The target was a peptidase S26 domain-containing protein from Alphaproteobacteria, possibly one domain of it: MARGSLIFFEPPGSPLLDKHFGEGPHLFGKRVLGLPGDVVSHEGAQVRVNGRVVGTRLEQTRLGLRLSPGPEGLIPRGCYYVGSDHPRGFDSRYAEVGFACSGQILGSGRAIL

The starting binder was a nanobody (VHH): EVQLVESGGGLVQPGRSLTLSCAASGFTVGDYLVGWYRQAPGKQRELVAAIYGGEAVEIDSVRGRFTISRDNAKNSIYLQMNSLRPEDTALYYCARLVDDDGLFSFRLYWGQGTQVTVSS

Predicted starting complex, target first:
């Protein structure tokens, strides 16, 4: 798994996902922005991987459901920080997604023309 | 207005092939995460294949048999389905996948689906 890889994974079940889309499982596609051994930090609403900003957290969803800050610190072996640069991205910036770990990963993208 | 229109489904015998097509309007398919879902009776909808930028994925159960592709000039995506099996029987939907905005904005975009039935 390389930085920038597109992966498809199943986030943890949560009431938030169930309320938006019904009972799971749910499949997400996100980019690997942090690798095992990288360090995640939150500075206010900004989320950084090895000091580089990878996203900004919002306080709540459009339905008014609260979002919680994601994990900080060293990314464990077999786990990845996943996300995008989308302002409303639902990804590893939030605890409701957390790190995507190998048991959750269903596939990685293959290059096409 | 965003629209997705699927076609190409049908009744086929096991081992045969079909090509599903999805014509998109209201957005550029090359700019979004788009793909194919399927839903068999009594089961939850499942992703089959997706494409974003220069990358694609097919789920393990169809890898080697199904291939997603995109034609940006026609603003369309396709699913080539080879070696069809009875368990591939489902309603197949083209979708602009749950992106971050879709999850929190209720802007899910689905076609009406095209039925694929694989039986003797």
């Amino acid at each position: 798994m390389a930085r920038g890889s597109l992966i498809f994974f199943e986030p943890p079940g949560s009431p938030l996902l169930d309320k938006h889309f019904g009972e799971g499982p749910h499949l997400f596609g996100k980019r690997v922005l942090g690798l095992p051994g990288d360090v995640v930090s939150h500075e206010g609403a900004q989320v950084r991987v090895n000091g580089r900003v990878v996203g900004t957290r919002l306080e709540q969803t459009r339905l008014g459901l609260r979002l919680s800050p994601g994990p900080e610190g060293l990314i464990p072996r077999g786990c990845y920080y996943v996300g995008s640069d989308h302002p409303r991205g639902f990804d590893s910036r939030y605890a409701e997604v957390g790190f995507a770990c190998s048991g959750q990963i269903l596939g990685s993208g293959r290059a096409i023309l | 207005e965003v629209q997705l229109v699927e076609s190409g489904g049908g009744l086929v015998q096991p081992g045969r092939s079909l090509t599903l097509s999805c014509a998109a309007s209201g957005f550029t398919v090359g700019d979004y995460l788009v793909g194919w879902y399927r839903q068999a009776p009594g089961k939850q909808r499942e992703l089959v294949a997706a494409i974003y930028g220069g990358e694609a994925v097919e789920i393990d159960s169809v890898r080697g048999r199904f291939t997603i592709s995109r034609d940006n000039a026609k603003n369309s995506i396709y699913l080539q389905m080879n070696s069809l099996r009875p368990e591939d029987t489902a309603l197949y939907y083209c979708a602009r996948l749950v992106d971050d905005d879709g999850l929190f904005s209720f802007r899910l975009y689905w076609g009406q689906g095209t039925q694929v039935t694989v039986s003797s």

The site combined target strands bearing Phe8 and Phe28, a helix bearing His20 and Phe21, and loops in which Arg62, Arg88 and Arg110 lay among hydrophobic residues. The nanobody's CDR2 ran along the target's C-terminal segment, CDR1 met target Phe8, and CDR3 reached the helix and the loops around target Phe90.

Numbering is sequential along each chain, not by an antibody scheme. All structures and binding outcomes here were predicted, and none was measured.

## Mutant 1: G54F

G54F, in CDR2, was predicted to be harmless but no improvement. Glycine and phenylalanine made the same backbone hydrogen bond to target Ile112, and the ring added no contact. The starting design remained the current lead.

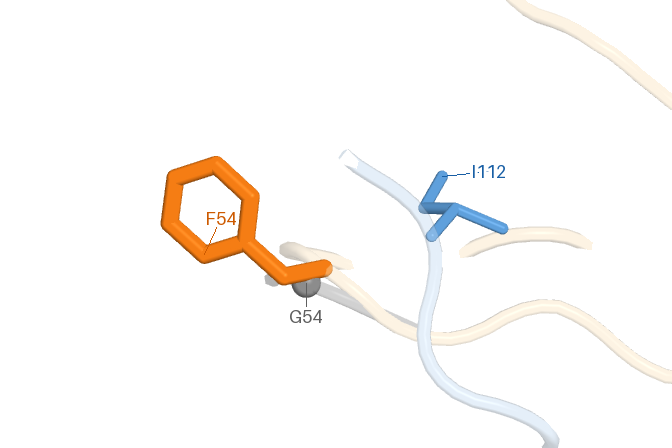
G54F is shown beside target Ile112, with the old side chain gray, the new one orange and the target blue. These views use one predicted model apiece and draw its polar contacts as dashes; the discussion ignores those that don't recur across predictions.

## Mutant 2: E58D+F104D

E58D in CDR2 and F104D in CDR3 were together expected to enhance affinity greatly. The shorter acid at binder position 58 kept its salt bridge to target Arg110. Binder Phe104 had rested against target Leu16, His20, Thr61 and Phe90, whereas Asp104 formed salt bridges with target Arg62 and Arg88. Binder Val98 and Asp99 gained backbone hydrogen bonds, although Asp100 lost its salt bridge to target Lys30.

An acid plausibly suited these arginine-bearing loops, but neither substitution was tried alone. The double mutant became the current lead.

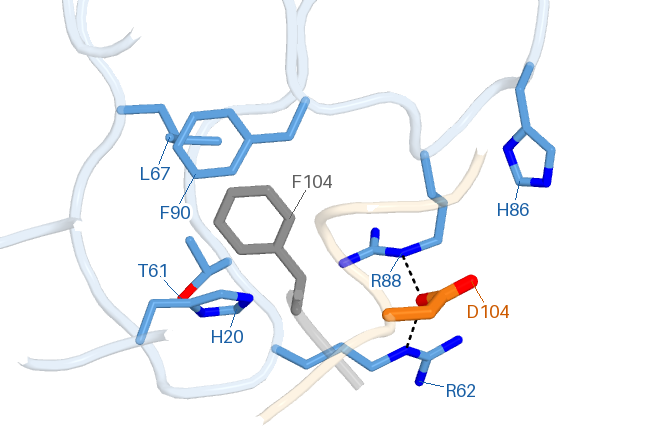
F104D is shown with target His20, Thr61, Arg62, Arg88 and Phe90.

## Mutant 3: F106S

The CDR3 substitution F106S was predicted to be helpful. The phenylalanine had leaned on target Arg62 and Leu63, while serine only grazed target Phe21. Elsewhere, binder Gly102 gained a backbone hydrogen bond to target Arg88, and binder Leu103 reached target Leu58, though the backbone bonds gained in the previous mutant disappeared.

Removing the ring may have let the loop settle more favorably. F106S joined E58D+F104D in the current lead.

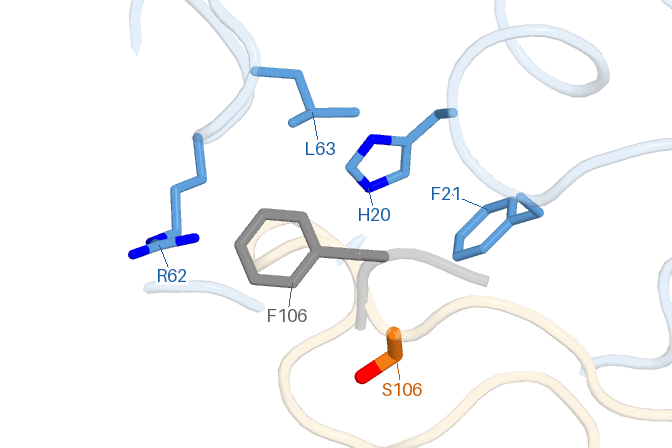
F106S is shown with target His20, Phe21, Arg62 and Leu63.

## Mutant 4: L103I+S105P

L103I+S105P, both in CDR3, was expected to reduce affinity sharply. Binder Leu103 had nestled among target Leu58, Thr61, Leu67, Arg88, Phe90 and Tyr94. Isoleucine lost target Leu58 and Tyr94, along with backbone bonds to target Arg62 and Arg88. Proline gave up the backbone hydrogen bond between binder Ser105 and target His20. Either substitution could have been responsible, and neither was kept.

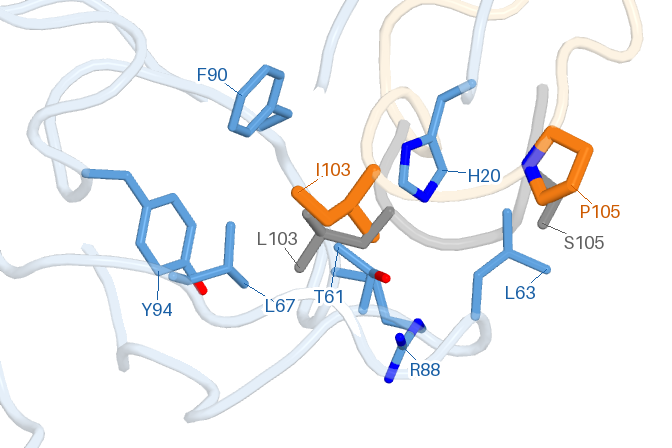
L103I+S105P is shown with target His20, Thr61, Leu67, Arg88, Phe90 and Tyr94.

## Mutant 5: S105P

Alone, S105P was predicted to be very harmful. The backbone bond to target His20 vanished, and proline found no lasting contact. Proline lacks an amide hydrogen and restricts backbone angles, either of which may have unsettled CDR3. The current lead stood.

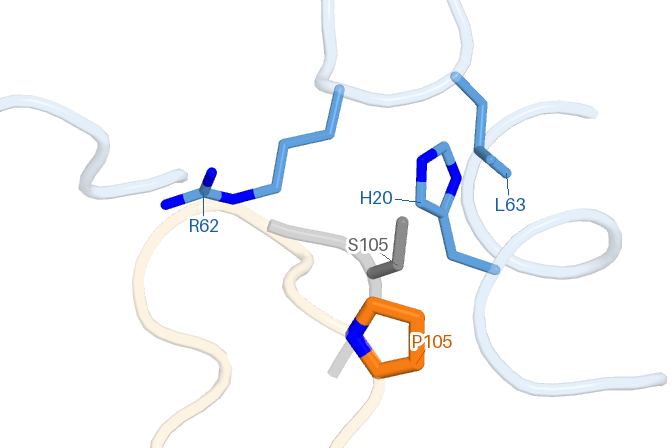
S105P is shown with target His20, Arg62 and Leu63.

## Mutant 6: L103I

L103I by itself was expected to reduce affinity greatly. Isoleucine still touched target Thr61 and Phe90, but traded target Leu58, Leu67 and Tyr94 for Leu16, His20 and Phe21, and lost the backbone bond to target Arg62. Because the two isomers are similarly hydrophobic, shape was the likely cause: isoleucine branches closer to the backbone. Leucine was retained.

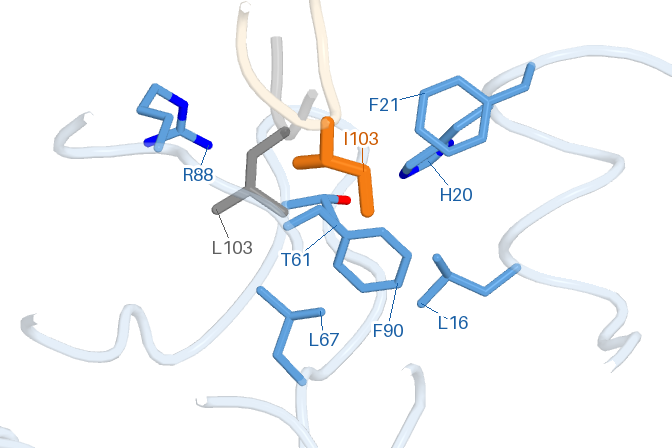
L103I is shown with target Leu16, His20, Phe21, Thr61, Leu67 and Phe90.

## Mutant 7: S105P+S106L

Pairing S105P with S106L was predicted to be strongly harmful. Proline again lost the bond to target His20, and leucine, despite its bulk, merely brushed target His20 and Phe21. Since proline alone had carried a large predicted penalty, the leucine's effect remained unclear. Both were dropped.

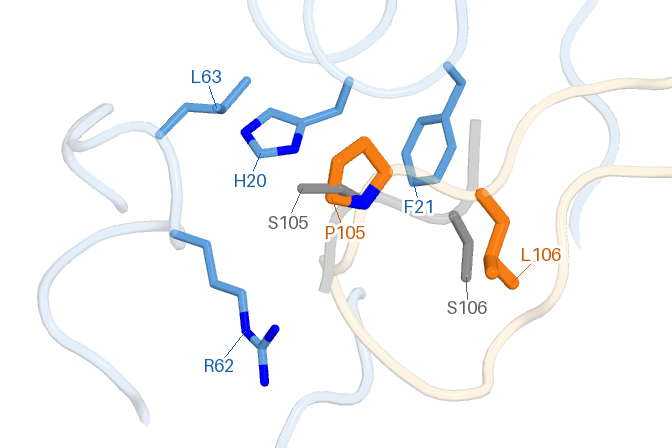
S105P+S106L is shown with target His20, Phe21, Arg62 and Leu63.

## Mutant 8: I51V

I51V, in CDR2, was expected to leave affinity about the same. Valine lay against target Ile112 just as isoleucine had, suggesting that the extra carbon contributed little. The current lead kept isoleucine.

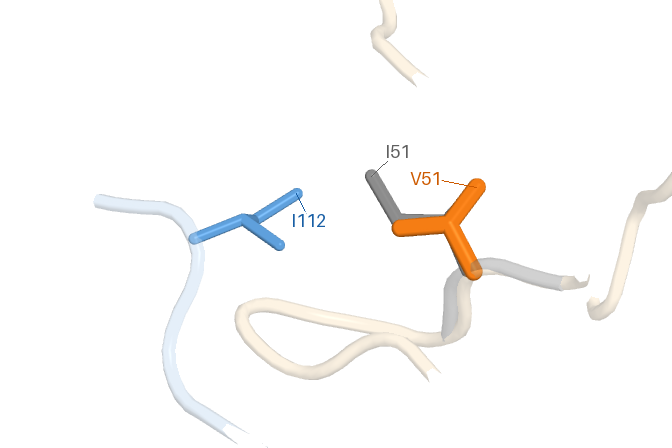
I51V is shown beside target Ile112.

## Mutant 9: G102E

In CDR3, G102E was predicted to be very harmful. The glycine backbone had hydrogen-bonded to target His20 and Arg88, but glutamate made no persistent contact, even with that oppositely charged arginine. The loop probably needed glycine's small size or backbone freedom here, and the substitution was discarded.

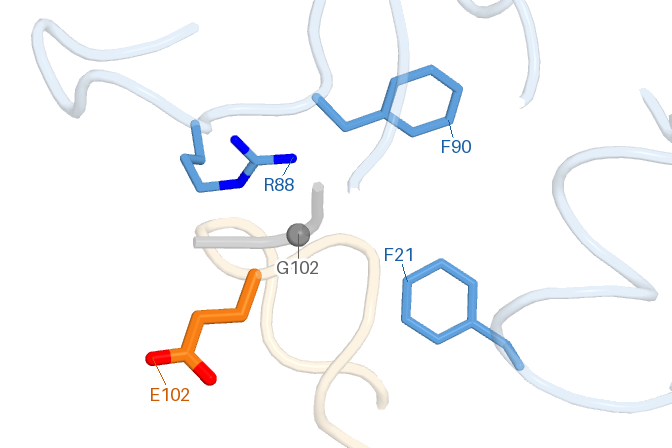
G102E is shown with target Phe21, Arg88 and Phe90.

## Mutant 10: L103I+D104G

With L103I+D104G, affinity was expected to be much reduced. Binder position 103 lost its hydrophobic cluster and found no stable replacement. Glycine gave up the salt bridge to target Arg88 and only skimmed target Phe28. Neighboring anchors thus seemed to have been released together, and the current lead was unchanged.

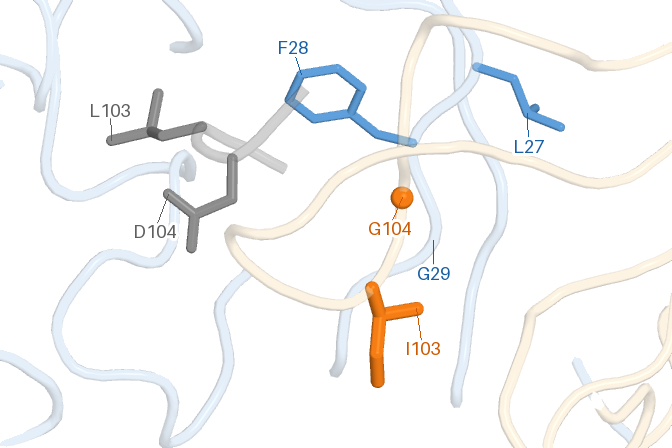
L103I+D104G is shown with target Leu27, Phe28 and Gly29, the old binder overlaid on the new pose.

## Mutant 11: L103I+S106L

L103I+S106L was predicted to be highly harmful. Isoleucine lost target Leu58, Leu67 and Tyr94, while the new leucine, like the serine before it, scarcely reached target Phe21. S106L evidently did not rescue L103I, and neither was carried forward.

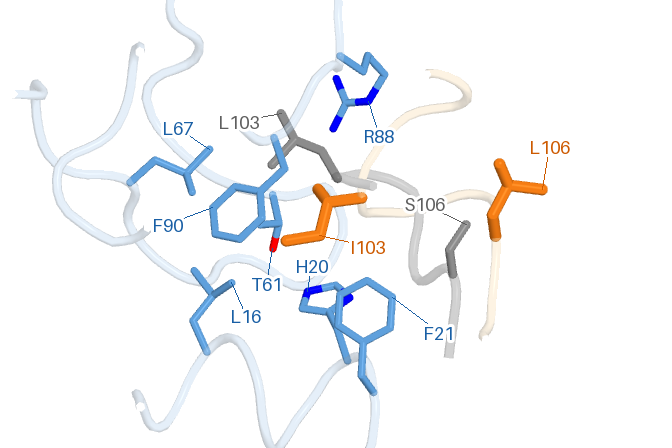
L103I+S106L is shown with target His20, Phe21, Thr61, Arg88 and Phe90.

## Mutant 12: D101S+D104W

The CDR3 pair D101S+D104W was expected to reduce affinity substantially. Serine preserved the contact with target His86. Tryptophan lay against target Thr61, Arg62 and Arg88, but could not replace the salt bridge to Arg88. That lost charge pairing was a plausible cause, although D101S was never isolated. Both aspartates stayed.

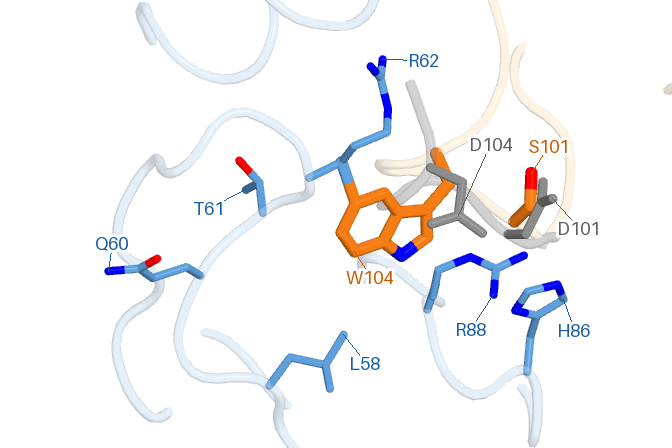
D101S+D104W is shown with target Thr61, Arg62, His86 and Arg88.

## Mutant 13: D104G+S106G

D104G+S106G was predicted to be severely harmful. The binder shifted on the target, and position 104 exchanged its salt bridge to target Arg88 for a backbone bond to target Gly29. Binder Gly106 made only glancing contacts around target Phe21 and Phe28. Added flexibility may have compounded the loss of charge. The mutant was set aside.

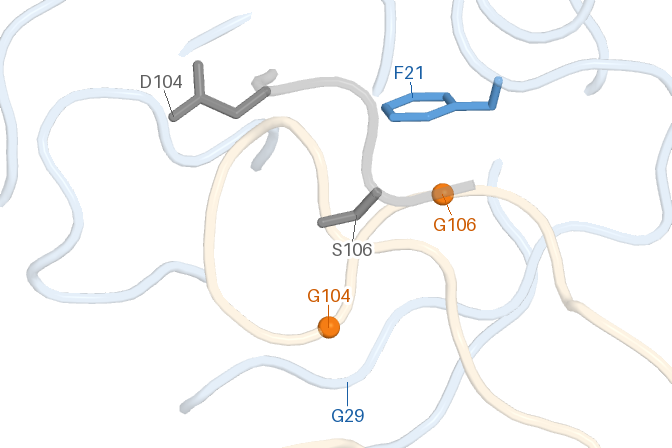
D104G+S106G is shown with target Phe21 and Gly29, the old binder overlaid on the new pose.

## Mutant 14: L103Q

L103Q was expected to reduce affinity by a wide margin. Glutamine hydrogen-bonded to target His20, Arg62 and Arg88, yet lost leucine's contacts with target Leu58, Leu67 and Tyr94. Polar bonds apparently could not compensate for a well-fitted hydrophobic side chain, and the current lead kept leucine.

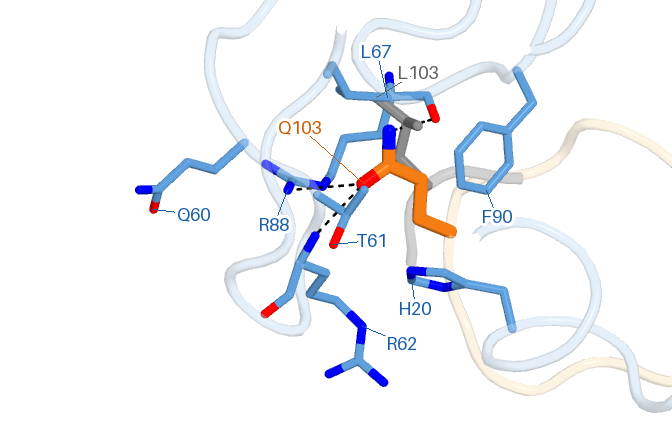
L103Q is shown with target His20, Thr61, Arg62, Leu67, Arg88 and Phe90.

## Mutant 15: D104G

On its own, D104G was predicted to be very harmful. Aspartate had both touched target Arg88 and paired with its charge, whereas glycine held no steady contact. This supported a role for the acid, though greater loop flexibility may also have mattered. A restored salt bridge between binder Asp100 and target Lys30 did not make up the loss, and aspartate was retained.

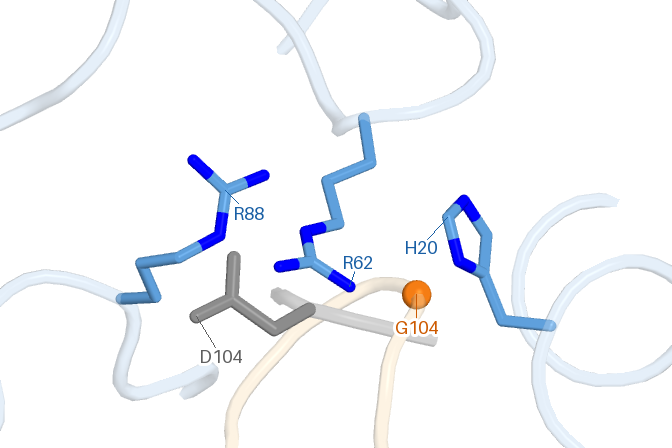
D104G is shown with target His20, Arg62 and Arg88.

## Mutant 16: L33M

L33M, in CDR1, was expected to reduce affinity markedly. Leucine had touched target Phe8, Leu27 and Phe28, while methionine kept Phe8 and otherwise met only Gly29. Binder Tyr37 also lost its hydrogen bond to target Glu10. The flexible, unbranched side chain probably fitted this hydrophobic patch less well, and it was not adopted.

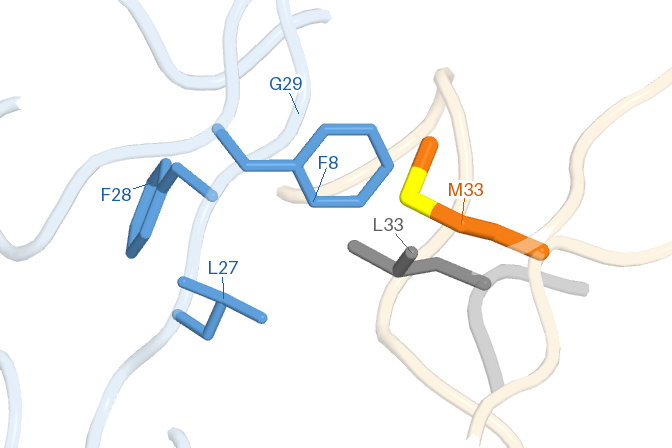
L33M is shown with target Phe8, Leu27, Phe28 and Gly29.

## The final design and its lessons

The best design was mutant 3, carrying E58D+F104D+F106S, and it was predicted to bind far better than the start: EVQLVESGGGLVQPGRSLTLSCAASGFTVGDYLVGWYRQAPGKQRELVAAIYGGEAVDIDSVRGRFTISRDNAKNSIYLQMNSLRPEDTALYYCARLVDDDGLDSSRLYWGQGTQVTVSS

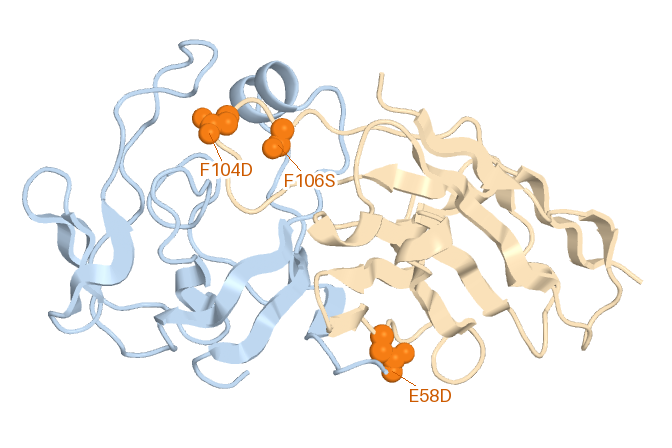
The final complex is shown with the target pale blue, the binder pale orange and the substituted side chains as orange spheres.

In CDR3, the predictions favored glycine at 102, leucine at 103 to fit among target Leu58, Leu67, Phe90 and Tyr94, and aspartate at 104 to pair with target Arg88. They preferred serine to proline at binder position 105, whose backbone bonded to target His20, and serine to phenylalanine at 106.

Outside CDR3, they favored binder Leu33 against target Phe8, Leu27 and Phe28. CDR2 contributed backbone hydrogen bonds and salt bridges from binder Glu55 and Asp58 to target Arg31 and Arg110, respectively, and it tolerated I51V and G54F.

The predictions argued against replacing Gly102 with glutamate, removing the acid at 104, placing proline at 105, or assuming that similar hydrophobic residues could stand in for the leucines at 33 and 103. Every mutant predicted to be harmful also lost the bond between binder Tyr37 and target Glu10, suggesting that a poor local fit could disturb the wider interface.